Mutational analysis of a minibinder against a CBS domain-containing protein

Target, a CBS domain-containing protein from Acidobacteriota (possibly a single domain of it): MILIRDVISDREGYSVHASQTVLEAAQFMAARNIGAVCVVDDDGQLQCVLSERDILKKVVAENLNPADVKVSAIANEPRAIIRCDERPHDAIMRMEQIGSRHLPVFDEDRWVGMLSIRDLLRVEVGEQGDELKLLHDYISQ

Starting minibinder, 84 residues: DARPLYVATITPIRPDLLIVSAEPADPGDDGRRGPGNPFLQVRLPKELAALSRRERREIAARAFEAFAAERGIPYEQSERDRRR

Structure prediction before any mutation:
């Protein structure tokens, strides 16, 4: 059984600091082709979440200069999270429930990263054969 | 029509923010019969955020208990949270 810890293993978490500008956050996100980042404090603790939709709605659509807006001014409190010991299916359902494509990931009380629906879609495609694999192994014996 | 039994886990994010999330106790249950797996965002006012970690978890647990009772959600606390 694959767990969320397996999905995010061996990869860099995506975060920005609460004191950074929206321009800096947008540049960070664009360089990595990601739609959301976790906003952390000096201790690496999760404070809030910033999405490209937030930037569109709260900065661009409001005709504000992103260089003049701090991330902390527009980022949102997390509505939900996912734990490392949960399953991809649980994460997909939670994303659907809150209308989000991303969830902050926790190992007990420690923030460890951000999960995207792309991460889960890759896992589901790679695992679509789990049942078929078991049947194949049984028949081949 | 019967709701599955859930296991609820409390995750403190910040002193003033905790998330209670639940998942079916039976790993074979995908939760498709209901409105999805329950979760609750618990935001604490400044006075309550200053309480101990144990006290803040207890407040979140009570908030989820009320939330679950209102919605007819059968649940138990996770083993980690029971040990608190």
């Amino acid at each position: 059984m694959i767990l969320i810890r397996d999905v995010i293993s061996d990869r860099e978490g995506y975060s920005v600091h609460a004191s950074q500008t929206v321009l800096e956050a947008a540049q960070f996100m664009a360089a990595r082709n990601i739609g959301a980042v976790c906003v952390v404090d000096d201790d690496g603790q999760l404070q809030c979440v910033l999405s490209e939709r937030d930037i569109l709605k709260k900065v661009v659509a409001e005709n504000l200069n992103p260089a003049d807006v701090k991330v902390s001014a527009i980022a949102n409190e997390p509505r939900a999270i996912i734990r490392c010991d949960e399953r991809p299916h649980d994460a997909i359902m939670r994303m659907e429930q809150i209308g989000s494509r991303h969830l902050p990931v926790f190992d007990e009380d420690r923030w460890v990263g951000m999960l995207s629906i792309r991460d889960l879609l890759r896992v589901e495609v790679g695992e679509q054969g789990d049942e078929l694999k078991l049947l194949h192994d049984y028949i081949s014996q | 029509d019967a709701r599955p039994l859930y296991v609820a886990t409390i995750t403190p994010i910040r002193p003033d923010l905790l998330i209670v999330s639940a998942e079916p106790a039976d790993p074979g249950d995908d939760g498709r019969r209901g409105p999805g797996n329950p979760f609750l965002q618990v935001r604490l006012p400044k006075e309550l955020a200053a309480l101990s970690r144990r006290e803040r978890r207890e407040i979140a647990a009570r908030a989820f208990e009320a939330f679950a009772a209102e919605r007819g959600i059968p649940y138990e606390q996770s083993e980690r949270d029971r040990r608190r």

The site combined a hydrophobic patch (target L46, I81 and F106), an adjoining stretch from E77 to R83, helical residues Q97 and I98, and an acidic loop bearing E108 and D109. The binder met it mainly through three strands, with helical arginines reaching the acidic loop. All structures and binding effects were computed, not measured, and may be mistaken. Each mutant was built on and compared with the reference, the best design up to that point.

Mutant 1. Introducing I10H and Q41V lowered predicted binding. In the reference, binder I10 on strand 1 only grazed target D109, while Q41 on strand 3 hydrogen-bonded to the backbone of target P78. Valine cannot make that bond, but the mutant could not be placed reliably and neither mutation was isolated.

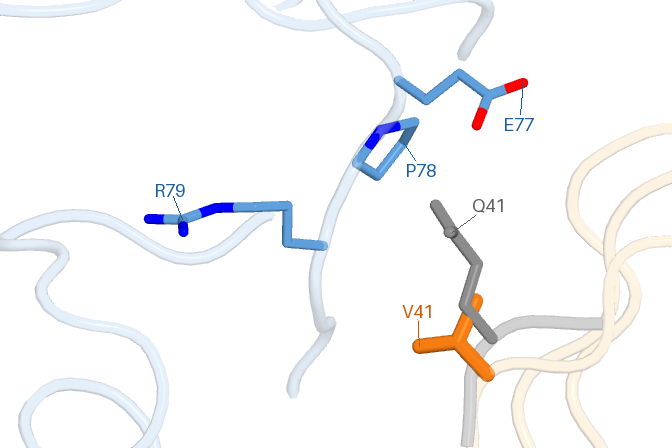
Q41V near target E77, P78 and R79, with the old side chain gray, the new one orange and target residues blue. Throughout, dashed lines are the polar contacts of just the one model drawn; the description keeps to bonds found in a majority of the models.

Mutant 2. The I13W mutant was predicted to be a far worse binder than the reference. Binder I13, on strand 1, had rested against target L46, I81 and F106. No dependable binding mode emerged with tryptophan, suggesting that the large ring was not accommodated in this design.

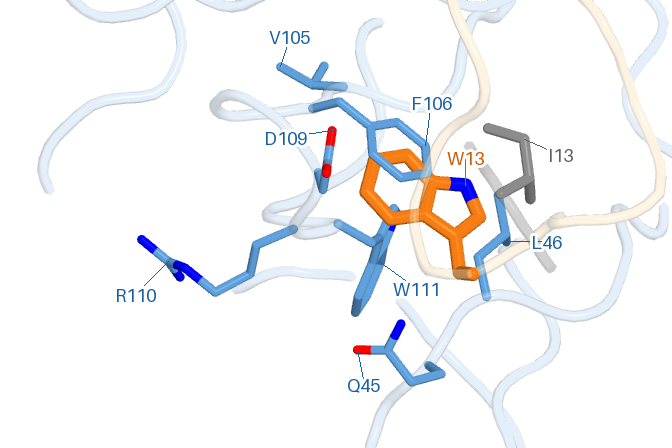
I13W overlaid on the earlier design's pose, near target L46, F106 and W111.

Mutant 3. I13L showed much poorer predicted binding. Leucine matches isoleucine in size and hydrophobicity but branches differently, and the complex again became uncertain. Packing on the target's hydrophobic patch therefore seemed sensitive to shape.

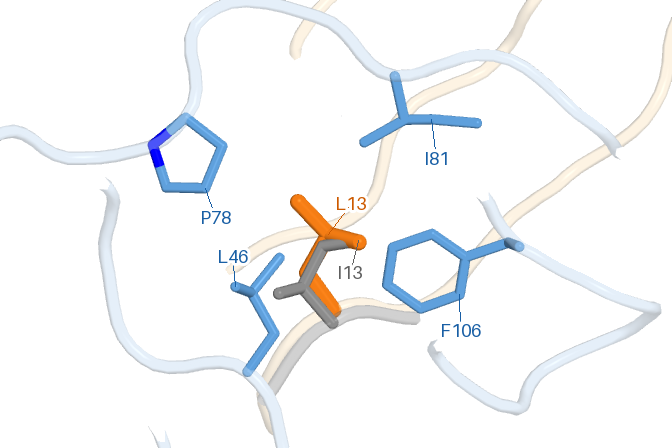
I13L with target L46, P78, I81 and F106.

Mutant 4. Introducing R32E and F39Y produced a decline in computed binding. Binder loop residue 32 lost its marginal contact with target H89. On strand 3, F39 had packed against target A80, Q97 and I98; tyrosine kept A80, exchanged the others for R94 and hydrogen-bonded to the I81 backbone. Binder P27 gained packing on target R87, while binder D30 left target H89. Either mutation could have been responsible.

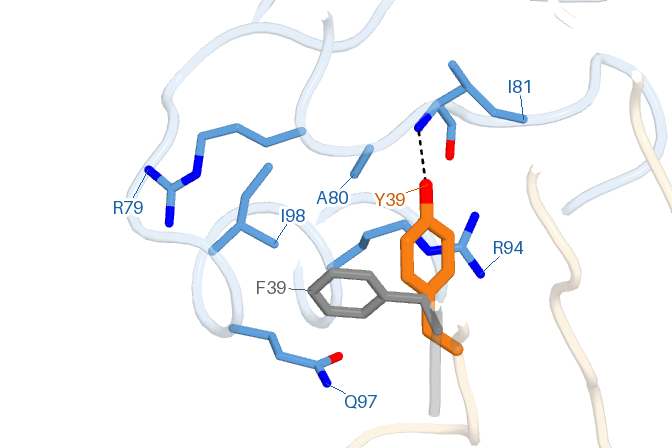
F39Y with target A80, I81, R94, Q97 and I98.

Mutant 5. The F39M mutant was predicted to bind about as well as the reference and was not retained. Methionine touched only target A80, and binder D30 again lost target H89. An aromatic ring at position 39 thus appeared dispensable, as did the H89 contact.

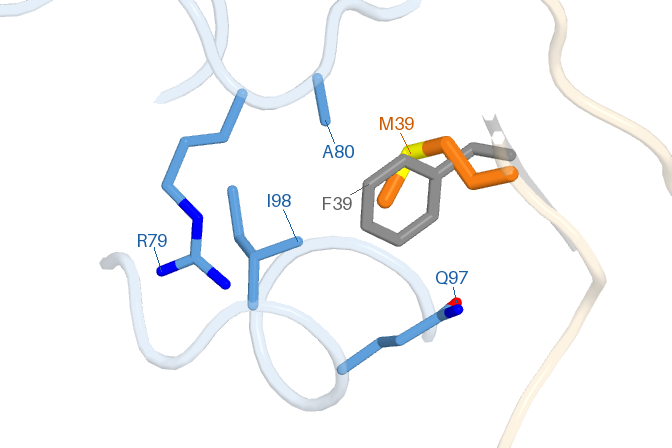
F39M with target R79, A80, Q97 and I98.

Mutant 6. R57F showed better predicted binding and became the reference. Binder R57, on helix 2, had formed a salt bridge with target D109, whereas phenylalanine made no persistent target contact. The contacts did not explain the gain, although binder R53 also paired with D109 and may have made R57 redundant.

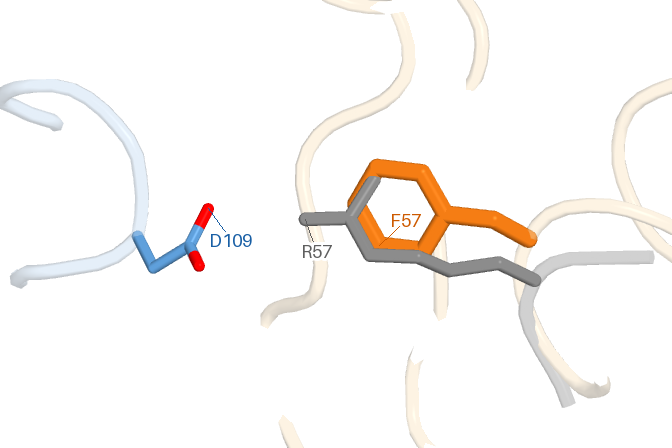
R57F with target D109.

Mutant 7. Introducing I13W into this reference caused a large decline in predicted binding. The isoleucine's packing on target L46, I81 and F106 gave way to an uncertain complex, so R57F had not made tryptophan acceptable.

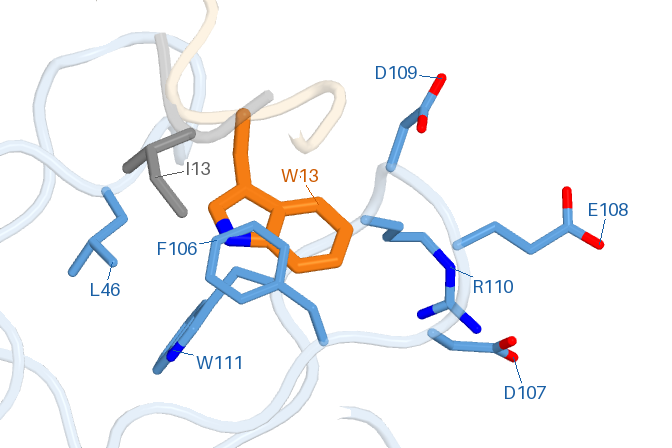
I13W overlaid on the earlier design's pose, near target L46, F106 and D109.

Mutant 8. The E23K/A69R mutant was computed to be about as good a binder as the reference and was not kept. On strand 2, binder E23 had paired with target R83 while lying close to the like-charged E86; lysine instead hydrogen-bonded to the target D85 backbone. Binder position 69, on helix 2, had no lasting contact in either form. Gains, including a salt bridge from binder R80 to target D109, may have offset lost contacts with target I81, R83 and Q97.

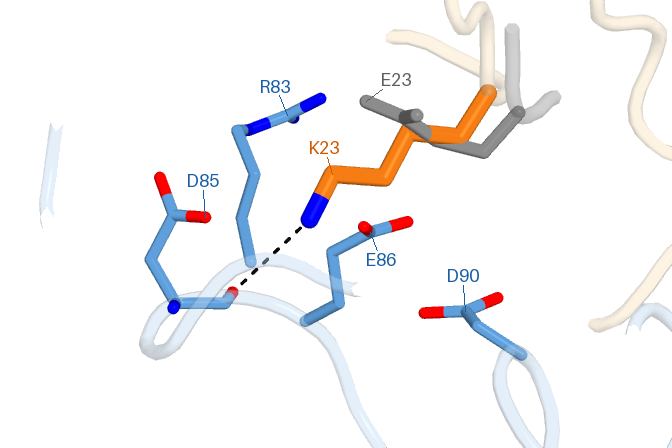
E23K with target R83, D85, E86 and D90.

Mutant 9. I13W with F39M showed far poorer predicted binding. Both original side chains had packed on the target, and neither replacement could be located with confidence. Since F39M had been tolerated earlier, tryptophan was the likelier cause.

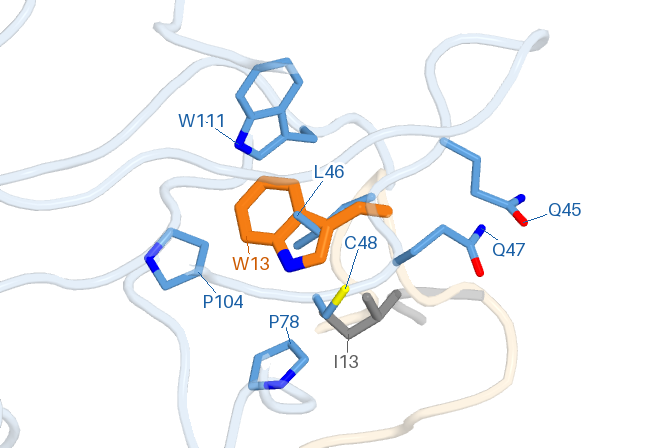
I13W overlaid on the earlier design's pose, near target L46, Q47, P78 and P104.

Mutant 10. Introducing I13F and R14A sharply reduced predicted binding. Besides altering the hydrophobic contact at position 13, this removed binder R14, which had packed on target L46 and Q47, hydrogen-bonded to the Q47 backbone and formed a salt bridge with E77. Alanine could replace little of this, but without a reliable complex the two effects could not be separated.

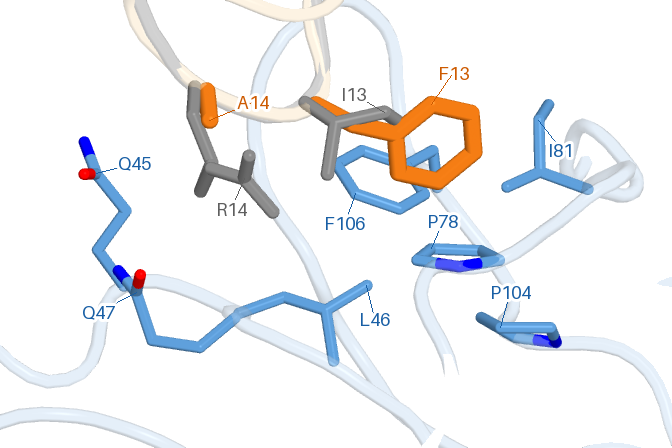
I13F and R14A overlaid on the earlier design's pose, near target L46, Q47, I81 and F106.

Mutant 11. The T9R/I13W/N37V mutant was predicted to be a much worse binder than the reference. Binder T9, on strand 1, had packed on target R83, and the backbone of loop residue N37 had hydrogen-bonded to target Q97. No trustworthy arrangement was obtained. The result resembled that of I13W alone and so revealed little about the other mutations.

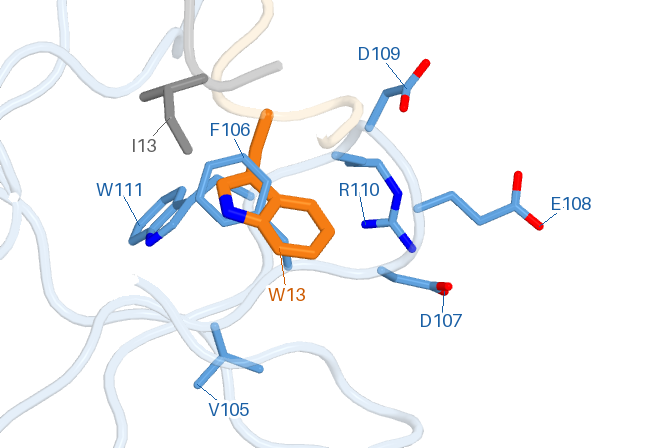
I13W overlaid on the earlier design's pose, near target F106, D109 and W111.

Mutant 12. S21Q showed poorer predicted binding. Binder S21, on strand 2, had hydrogen-bonded to target R83; the longer glutamine packed on target A80 and I81 and bonded to the I81 backbone. Binder T9 and E23 lost target R83, binder I19 lost target I81, and binder R80 paired with target E108 but approached the like-charged R83. Disruption around R83 may have outweighed the new contacts.

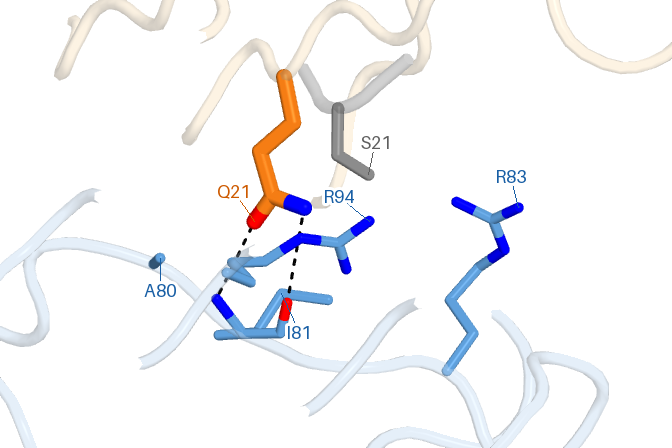
S21Q with target A80, I81, R83 and R94.

Mutant 13. Introducing T9R, S21Q and F39M improved predicted binding, and all were carried forward. Binder R9 packed on target R83, as threonine had, despite their like charges. Q21 bonded to the target I81 backbone and packed on I81 and R94, while M39 preserved the phenylalanine's contacts with target A80, Q97 and I98. The salt bridge from binder E23 to target R83 was again lost. Individually, S21Q had been unfavorable and F39M neutral, so packing on R83 may have compensated for the glutamine, but T9R was never tested alone.

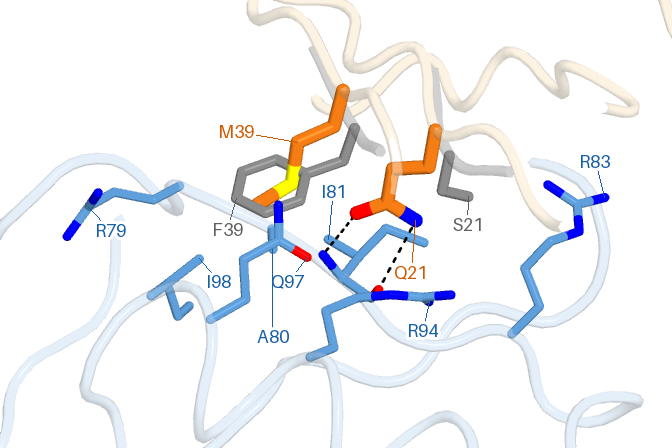
F39M and S21Q with target A80, I81, R83, R94, Q97 and I98.

Mutant 14. The I13W/L48Q mutant was predicted to be a better binder than the reference and replaced it. Tryptophan kept target L46 and F106, gave up I81, and extended to C38, Q47, C48, V49, P78 and P104, with a hydrogen bond to the Q47 backbone. Its broad ring and NH group suited a hydrophobic pocket edged by backbone. Binder P15 also gained target Q45, and binder E23 regained target R83. Binder position 48, on helix 1, had no stable target contact before or after. Given the earlier I13W results, this fit probably depended on L48Q, the mutations retained from mutant 13, or both.

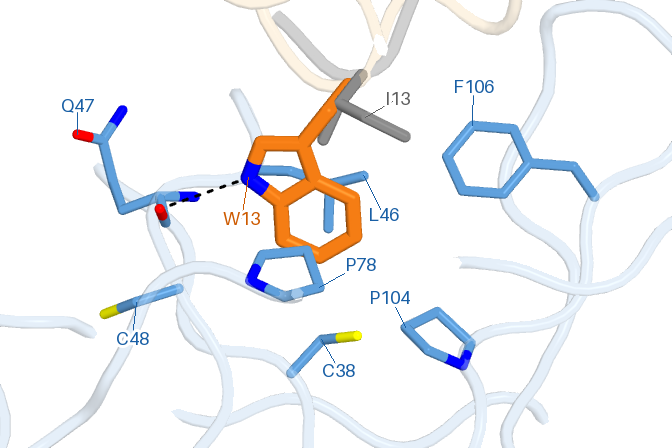
I13W with target C38, L46, Q47, C48, P78, P104 and F106.

Mutant 15. Q41R showed far poorer predicted binding. Arginine preserved the glutamine's hydrogen bond to the target P78 backbone and added packing on target R79. Keeping the bond was therefore insufficient; the extra length, or a positive charge beside R79, may have been costly.

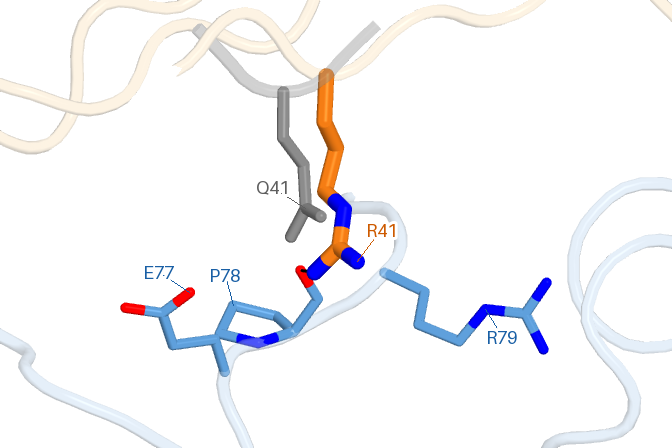
Q41R with target E77, P78 and R79.

Mutant 16. Introducing P12N, Q41R and F57H gave a large drop in computed binding. Binder position 12, on strand 1, traded packing on target D109 for a backbone hydrogen bond, and position 57 lost a faint contact with the same residue. R41 bonded to the backbones of target E77 and P78. Binder W13 shifted from target C38 and Q47 toward I81 and the L46 backbone. Q41R alone could have accounted for the drop, leaving the other mutations unresolved.

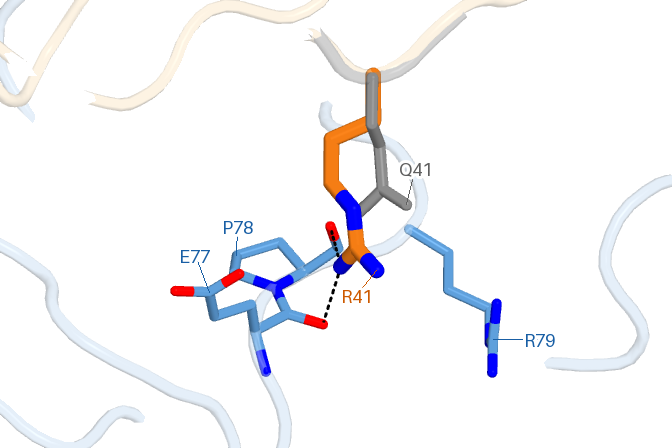
Q41R with target E77, P78 and R79.

Mutant 17. The P27A mutant was predicted to bind about as well as the reference and was not adopted. Neither residue at this binder loop position held a consistent target contact, which fitted the neutral result.

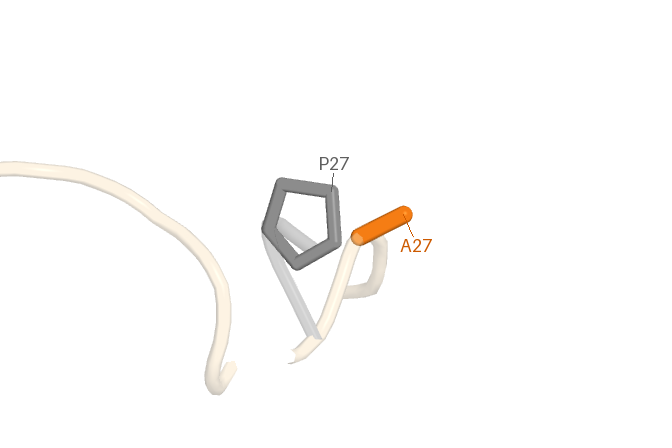
P27A, with the old binder overlaid on the new pose and no target residue near enough to draw.

The best design was mutant 14, carrying T9R, I13W, S21Q, F39M, L48Q and R57F. Its interface was modelled confidently, and its predicted binding far exceeded that of the starting design.

Final sequence: DARPLYVARITPWRPDLLIVQAEPADPGDDGRRGPGNPMLQVRLPKEQAALSRRERFEIAARAFEAFAAERGIPYEQSERDRRR

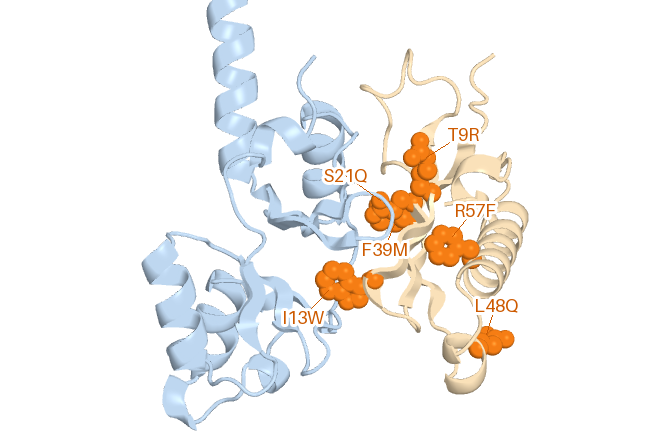
The final complex, with the target pale blue, the binder pale orange and side chains differing from the start shown as orange spheres.

Overall, the predictions favored a closely fitted hydrophobic residue at binder position 13, against target L46 and F106. Isoleucine served throughout the earlier designs, while tryptophan reached further but was favored only alongside R9, Q21, M39 and Q48. They also favored glutamine at 41 for the target P78 backbone, and phenylalanine or methionine at 39 over target A80, Q97 and I98. Glutamine at 21, bonding to the target I81 backbone, was favored only in combination.

Binder R14 and R43 remained paired with target E77, and binder R53 with target D109, although none was tested alone. Not every salt bridge helped, since phenylalanine was preferred to arginine at 57. The predictions argued against leucine at 13, arginine at 41, and introducing W13 or Q21 without the accompanying mutations.